# Fitting a helical minibinder to an E2 enzyme

How can a small protein cover a nonpolar patch while accommodating the charges around it? The site here, on an N-terminal E2 ubiquitin-conjugating enzyme from Pancrustacea, sets phenylalanine and proline rings among lysine, arginine and aspartate side chains. The binder is a 64-residue minibinder with two helices.

Target sequence: MSSVGRSMSKLSPSERRLQKELMSLIREPPPGVVVDSDQGENLSLWTINMTGAEGTLYEGEHFTLQFKFSPKYPFDSPEVTFIGPNIPVHPHVYSNGHICLSILTDDWSPALSVQTVCLSIVSMLSSCKEKKRPPDNSFYVKTCNKNPKKTKWWYHDDTV

Starting binder sequence: GPSRRHKLVMRIYSIISGIYDIMIERARRRGDRRLYDRLKDMNDDFALFMLDLFMEVYEEERRQ

The two are predicted to dock like this:
């Protein structure tokens, strides 16, 4: 625990996987996805900056994502939310930053990664045809679990 | 469908890792440092084993 004078602390399997993924993102960032310059040593909490793709409704817009990881990652999915003042207006993004995306809940797999999640979010934003909040936004924000992984999604009509 | 084996592996991991969590917490509360450290190591080894198993099943299904 307090091993500052003795550097024998051993990384868990989760921490080793996260360290490898973090270094990969820093060294070879995908387009429009950048690990925040203030990213600290806490492997369980990441801040990632995202830029809306050219030719989309979000072109030139900048968003911030927060990733939280349990000690059981990658078997447990990351908790992923938009944070800060610029939460995108999208039919699958609530005004509190919660994201309605199946790979963050029921479709998560240890074969996925932070990079694949980021690219899926970019894809979700890029396919948007109309900027609007989910129809249940006010109700959801007032009643939801602060941890979006524990929220059971009722229904979302992609054509609303 | 083809992902049912993936979900089974993930479920087995979740159950057994949850049992390790309970045993680790009990050892912590009793101050049994040797047992605590051993259980943490066993849980880590189990996580690595199950991840390897998951990836084998995943790669096998991808070839189909």

The structures and binding effects described here, however plausible, are computed predictions and have not been measured. Every mutation is in the binder, and each trial starts from the best design so far.

## Trial 1

Q: Binder Met10 in helix 1 and Phe54 in helix 2 both rest against target Phe75 and Pro110, while binder Leu48 in helix 2 meets target Pro13. How does M10K+L48R+F54R fare against the starting design?

A: It is predicted to fare far worse and is dropped. The variant cannot be placed reliably on the target. Putting positive charges against nonpolar rings is probably costly, though no single mutation can be blamed.

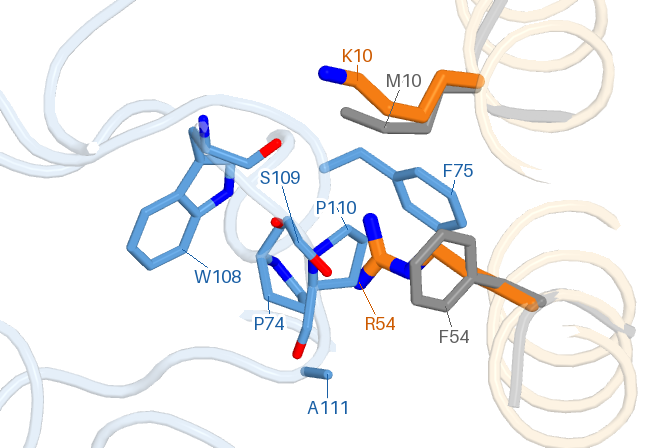
F54R and M10K, with the variant laid onto the earlier pose, show old side chains in gray, new ones in orange and target residues, including Phe75 and Pro110, in blue. Only one of the repeated predictions is pictured each time, with dashes for its possible hydrogen bonds; some don't hold up in repeat predictions, and the text doesn't count them.

## Trial 2

Q: In binder helix 2, Ala47 grazes target Phe75, Leu48 meets target Pro13, and Phe54 covers target Phe75 and Pro110. Is there any binding benefit from A47I+L48I+F54Q?

A: None. It is a large predicted liability, and the starting design stays. The binder sits differently, with Ile47 against target Lys72 and Ile48 only brushing target Pro13. Binder Gln54 touches target Pro74, Phe75 and Pro110, and hydrogen-bonds to target Arg17 and the Pro110 backbone. These bonds may not repay the loss of an aromatic ring, but the other mutations could also contribute.

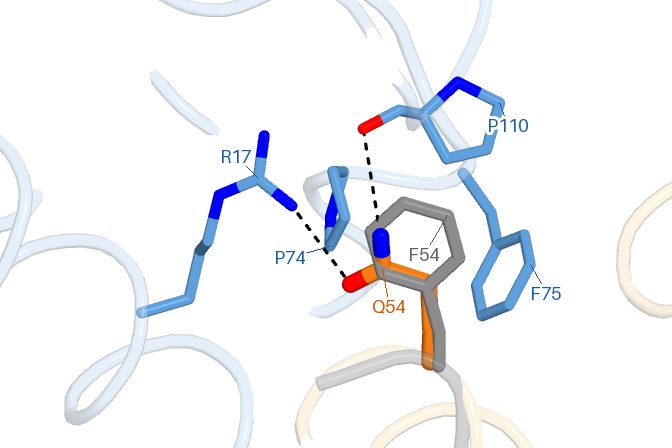
F54Q is shown near target Arg17, Pro74, Phe75 and Pro110, with the old binder laid onto the new pose.

## Trial 3

Q: Binder Tyr13 in helix 1 lies against target Lys72 and Phe75. Does Y13F, which removes its hydroxyl, impair binding?

A: Yes, predicted binding is impaired, so tyrosine stays. Binder Phe13 keeps the same partners, while binder Met10 gains contact with target Trp108 and Ser109, and binder Ser17 settles against target Lys72. These contacts do not explain the decline.

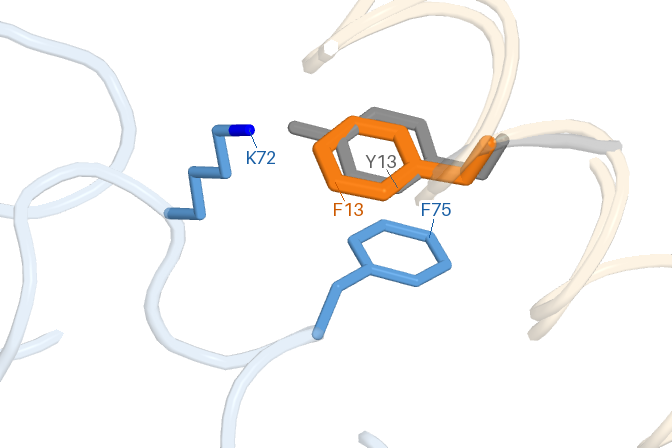
Y13F is shown beside target Lys72 and Phe75.

## Trial 4

Q: Binder Ser14 in helix 1 has no lasting contact with the target. What consequence does S14H have for binding?

A: Predicted binding becomes much stronger, making this the best design so far. Binder His14 leans on target Phe75 and hydrogen-bonds to target Asp76, while binder Met10 and Phe54 both gain contact with target Ser109. Histidine probably suits this boundary because its ring offers both a flat face and a hydrogen-bond donor, at a distance serine cannot span.

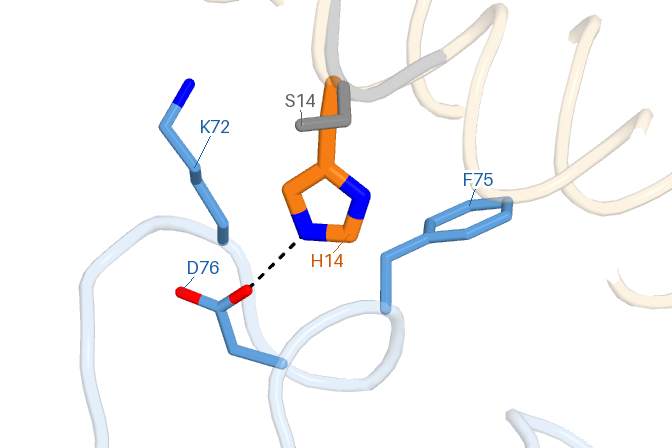
S14H is shown with target Lys72, Phe75 and Asp76.

## Trial 5

Q: Binder Arg34 in helix 2 has no regular partner on the target. How does R34E fare against the best design so far?

A: It is predicted to fare about equally and is not kept. Binder Glu34 also finds no partner, which probably explains why reversing the charge matters so little.

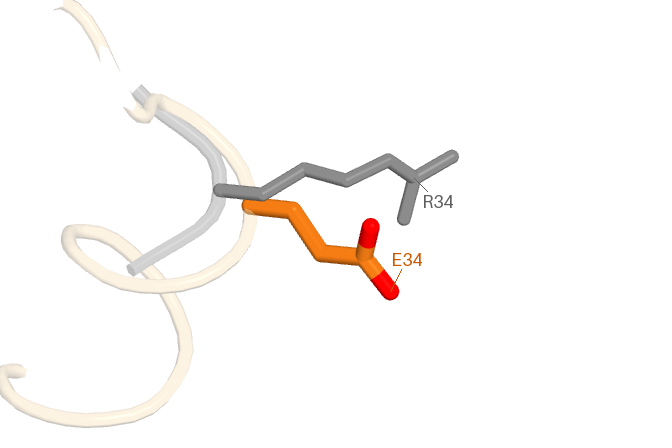
R34E is shown with no target residue close enough to draw.

## Trial 6

Q: Binder Tyr13, now next to His14, still touches target Lys72 and Phe75. Is there any binding benefit from Y13F in this setting?

A: No benefit and no harm are predicted, and tyrosine stays. Phenylalanine retains the same contacts, suggesting that the hydroxyl is dispensable here. The same mutation was unfavorable in trial 3, so its effect appears to depend on its neighbors.

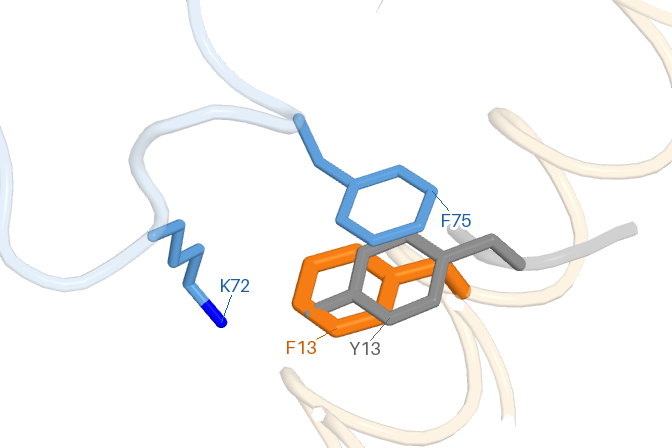
Y13F appears with target Lys72 and Phe75.

## Trial 7

Q: The ring of binder Tyr13 spans target Lys72 and Phe75. Does Y13N, which substitutes a small amide, impair binding?

A: Yes, predicted binding is severely impaired, and the mutation is discarded. Binder Asn13 reaches only target Phe75. Although binder Ser17 now rests against target Lys72, binder His14 loses its hold on target Phe75 and Asp76. The aromatic ring may therefore both cover the lysine's hydrocarbon stem and help position the neighboring histidine.

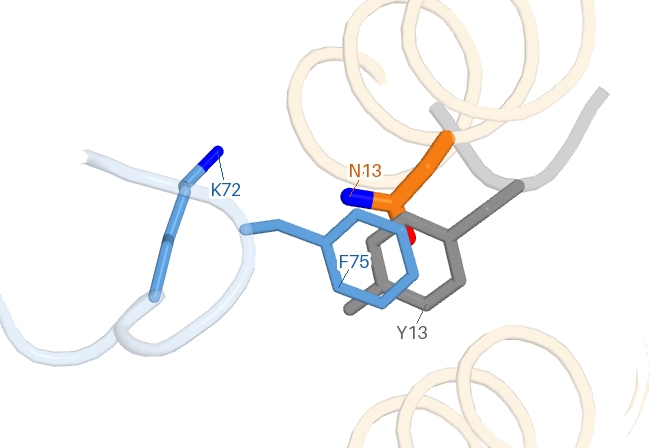
Y13N is shown beside target Lys72 and Phe75.

## Trial 8

Q: Binder Met10 touches target Phe75, Trp108, Ser109 and Pro110, and binder His14 engages target Phe75 and Asp76. Binder Tyr58 in helix 2 meets target Ala111. What consequence does M10F+H14Q+Y58T have?

A: Predicted binding becomes much weaker, and none of these mutations is kept. No dependable bound arrangement emerges. Crowding at binder position 10, loss of the histidine ring and a shorter reach from position 58 are all possible causes that this trial cannot separate.

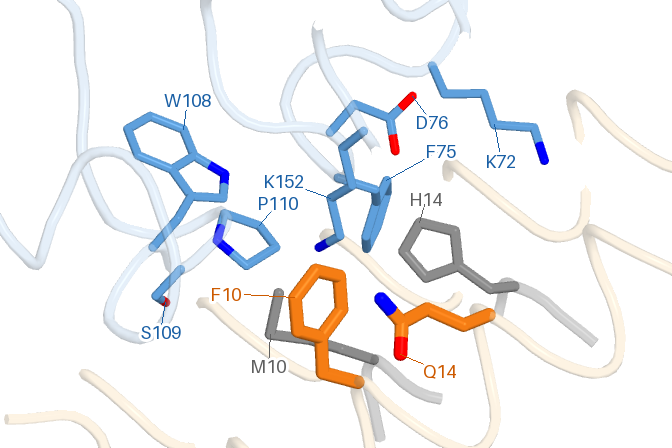
M10F and H14Q are shown among target residues including Phe75, Asp76, Trp108 and Pro110.

## Trial 9

Q: Binder Met10 stretches between target Phe75 and the target loop bearing Trp108, Ser109 and Pro110. How does M10L fare against the best design so far?

A: It is predicted to fare worse, so methionine stays. Binder Leu10 keeps only target Phe75 and Pro110, and binder Ser17 loses its hydrogen bond to target Lys72. Both side chains are nonpolar, so methionine's advantage probably lies in its longer, flexible, unbranched shape.

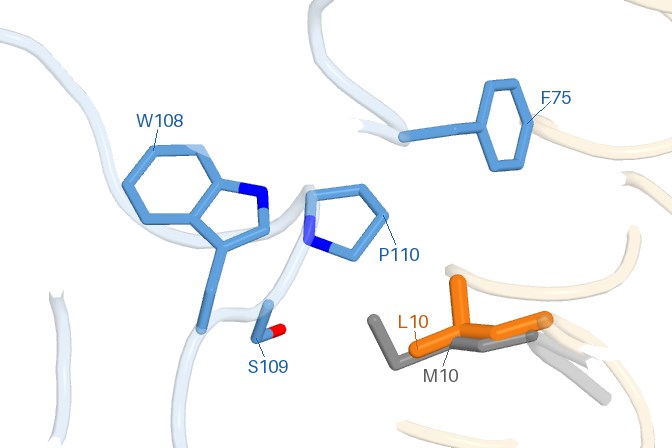
M10L is shown with target Phe75, Trp108, Ser109 and Pro110.

## Trial 10

Q: In binder helix 1, Tyr13 touches target Lys72 and Phe75, and Asp21 forms a salt bridge with that lysine. Is there any binding benefit from Y13E+D21E?

A: None. The pair is a large predicted liability and is dropped. Binder Glu13 touches only target Phe75, and binder Glu21 scarcely reaches the lysine. Binder His14 loses its contacts and Ser17 its hydrogen bond. Added negative charge near a lysine apparently cannot replace a good geometric fit.

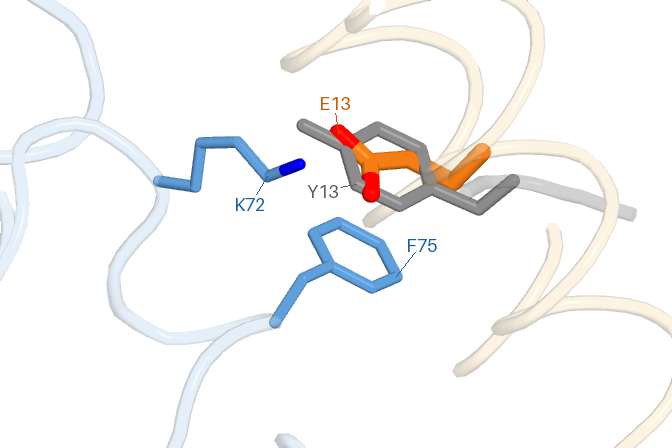
Y13E is shown beside target Lys72 and Phe75.

## Trial 11

Q: Binder Tyr13 meets target Lys72 and Phe75, while binder Leu48 sits against target Pro13. Does Y13M+L48Q impair binding?

A: Yes, modelled binding is greatly impaired, and neither mutation is kept. Binder Met13 touches only target Phe75, while binder Gln48 hydrogen-bonds to target Arg16. Binder Ser17 trades its hydrogen bond to target Lys72 for simple contact, and binder Met10 and Phe54 lose target Ser109. Trial 7 makes the missing aromatic ring a plausible cause, though L48Q is not tested alone.

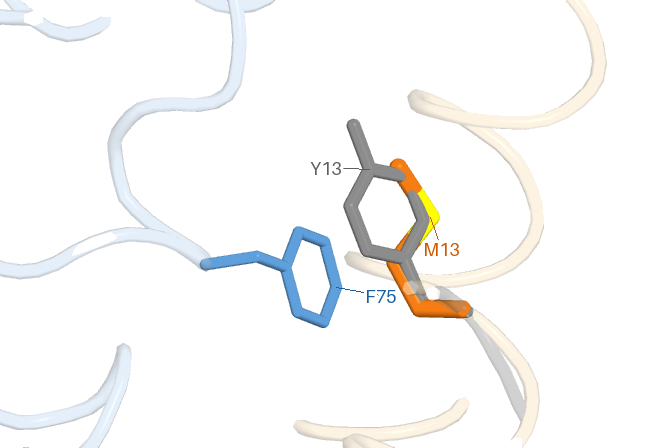
Y13M is shown near target Phe75, with the old binder laid onto the new pose.

## Trial 12

Q: Binder Arg26 in helix 1 makes no persistent target contact, and binder Leu48 touches target Pro13. What consequence does R26E+L48D have?

A: Predicted binding becomes stronger, and both mutations are carried forward. Binder Asp48 stays against target Pro13 and adds a salt bridge to target Arg16, while another forms between binder Asp41 and target Arg6. Binder Glu26 has no target partner. Charge pairing along this basic edge is the likely explanation, although the gain cannot be assigned to either mutation alone.

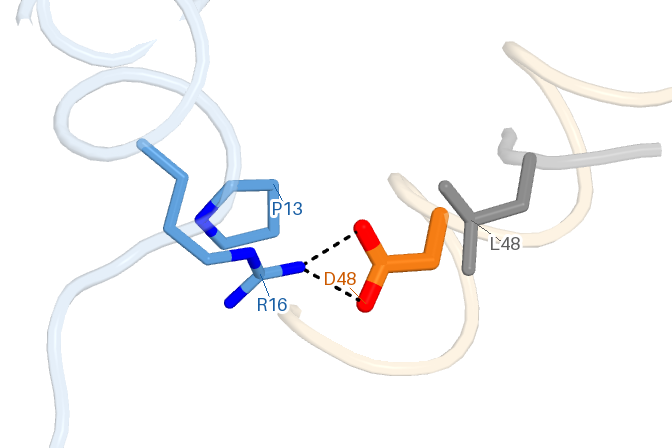
L48D is shown with target Pro13 and Arg16.

## Trial 13

Q: Binder Ala47 in helix 2 now rests against target Pro13. How does the bulkier A47F variant fare against the best design so far?

A: It is predicted to fare about equally and is not kept. Binder Phe47 spreads across target Pro13, Ser14, Lys72, Tyr73, Pro74 and Phe75, but binder Met10 loses target Phe75, Trp108 and Ser109. The gain in one place may be offset by the loss in another.

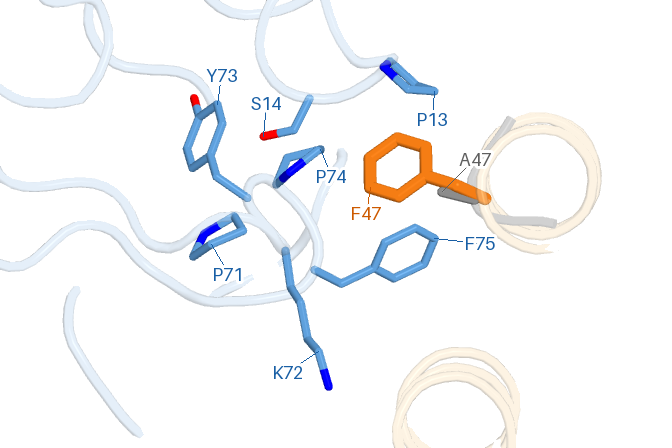
A47F is shown with target Pro13, Ser14 and Pro71 through Phe75.

## Trial 14

Q: Binder His6 in helix 1 lacks a consistent target partner, binder Tyr13 touches target Lys72 and Phe75, and binder Ala47 meets target Pro13. Is there any binding benefit from H6Q+Y13F+A47F?

A: Yes, there is a predicted benefit, and this becomes the best design so far. Binder Gln6 remains unengaged, Phe13 keeps tyrosine's partners, and Phe47 covers target Pro13, Ser14, Lys72, Pro74 and Phe75. Binder Met10 loses target Phe75 but this time retains target Trp108 and Ser109. Neither Y13F nor A47F helps alone in earlier trials, so the rings may fit better together, although an indirect effect of H6Q is also possible.

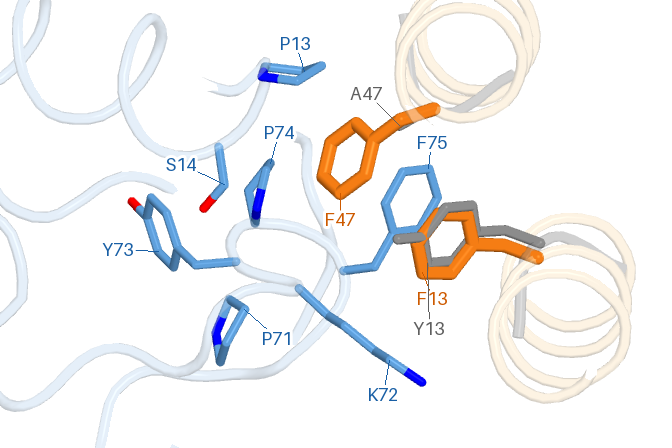
A47F and Y13F are shown with target Pro13, Ser14 and Pro71 through Phe75.

## Trial 15

Q: Binder Gly1, in the opening loop, skims target Asp107. In binder helix 2, Lys40 has no stable target contact and Asp44 touches target Pro13. Does G1R+K40R+D44E impair binding?

A: No, predicted binding is left about intact, and the mutations are not adopted. Binder Arg1 lies against target Asp107 and forms a salt bridge with it, binder Arg40 stays unengaged, and binder Glu44 keeps target Pro13. A salt bridge at a presumably mobile, water-exposed chain end may be worth little.

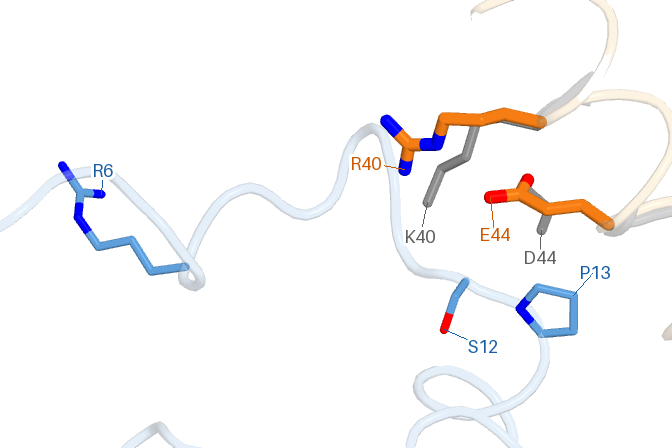
D44E and K40R are shown with target Arg6, Ser12 and Pro13.

## Trial 16

Q: Binder Lys40 in helix 2 makes no sustained contact with the target. What consequence does the charge reversal K40E have?

A: Essentially none is predicted, so lysine stays. Although target Arg6 is nearby, binder Glu40 forms no lasting contact with it, which probably explains the lack of effect.

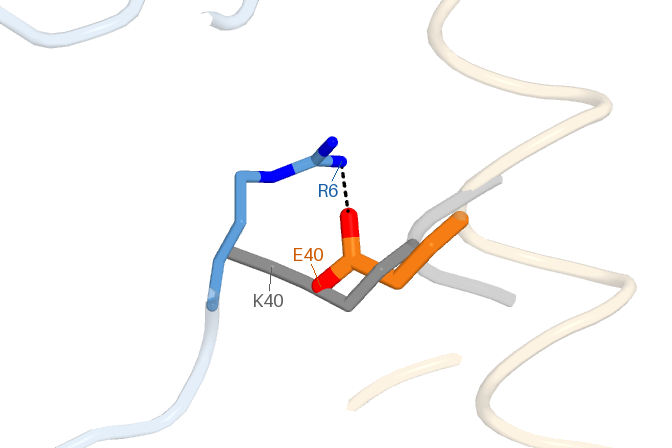
K40E is shown near target Arg6.

## Trial 17

Q: Binder Phe13 in helix 1 lies against target Lys72 and Phe75. How does F13I fare against the best design so far?

A: It is predicted to fare worse, so phenylalanine stays. Binder Ile13 keeps only target Phe75. Binder Pro2 loses target Ser109, and binder Met10 loses target Trp108 and Ser109. Like every nonaromatic residue tried here, isoleucine misses the lysine, suggesting that the ring's shape matters beyond its nonpolar character.

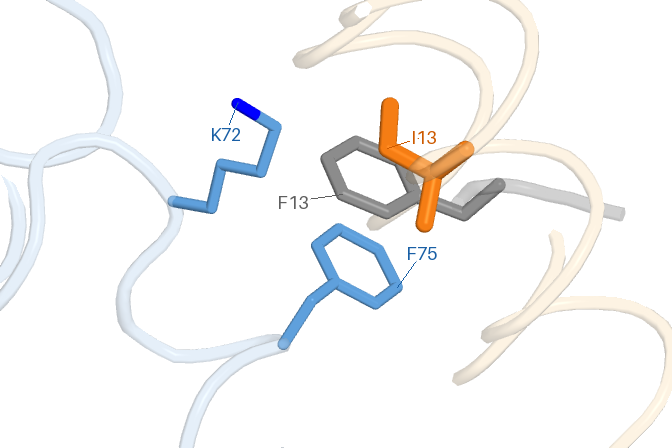
F13I is shown beside target Lys72 and Phe75.

## What this target wants from a binder

The best design overall comes from trial 14. It carries H6Q+Y13F+S14H+R26E+A47F+L48D and is predicted to bind far better than the start, with a confidently modelled interface.

Final binder sequence: GPSRRQKLVMRIFHIISGIYDIMIEEARRRGDRRLYDRLKDMNDDFFDFMLDLFMEVYEEERRQ

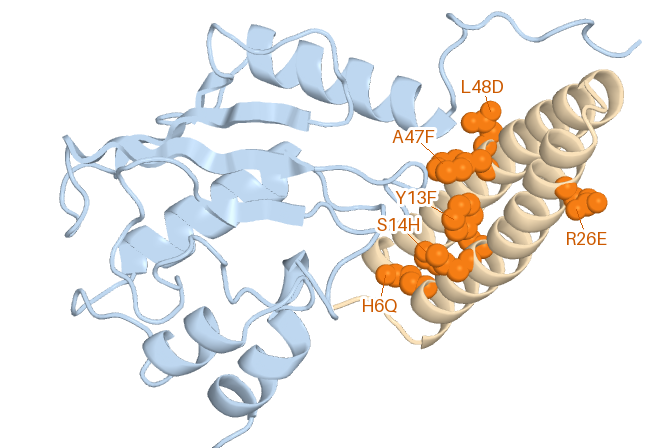
The final complex shows the target in pale blue, the binder in pale orange and the side chains that differ from the start as orange spheres.

The predictions favor a nonpolar center. Binder Met50 and Leu51 cover target Phe75, while binder Met10, Phe54, Met55 and Tyr58 line the target loop from Trp108 to Ala111. Binder position 10 prefers methionine to leucine, and position 13 favors an aromatic ring spanning target Lys72 and Phe75. Binder Phe47 links these target residues to target Pro13, though it appears in an improved design only alongside other mutations.

Around that center, the predictions favor well-placed polar partners: binder His14 for target Asp76, binder Ser17 and Asp21 for target Lys72, and binder Asp41 and Asp48 for target Arg6 and Arg16, respectively. Histidine at binder position 14 is the clearest individual gain.

The predictions argue against a nonaromatic residue at binder position 13 and, on the evidence of combined mutations only, against charged or polar replacements for binder Met10 and Phe54. Little is expected from reversing charges at binder positions 34 or 40, which do not engage the target.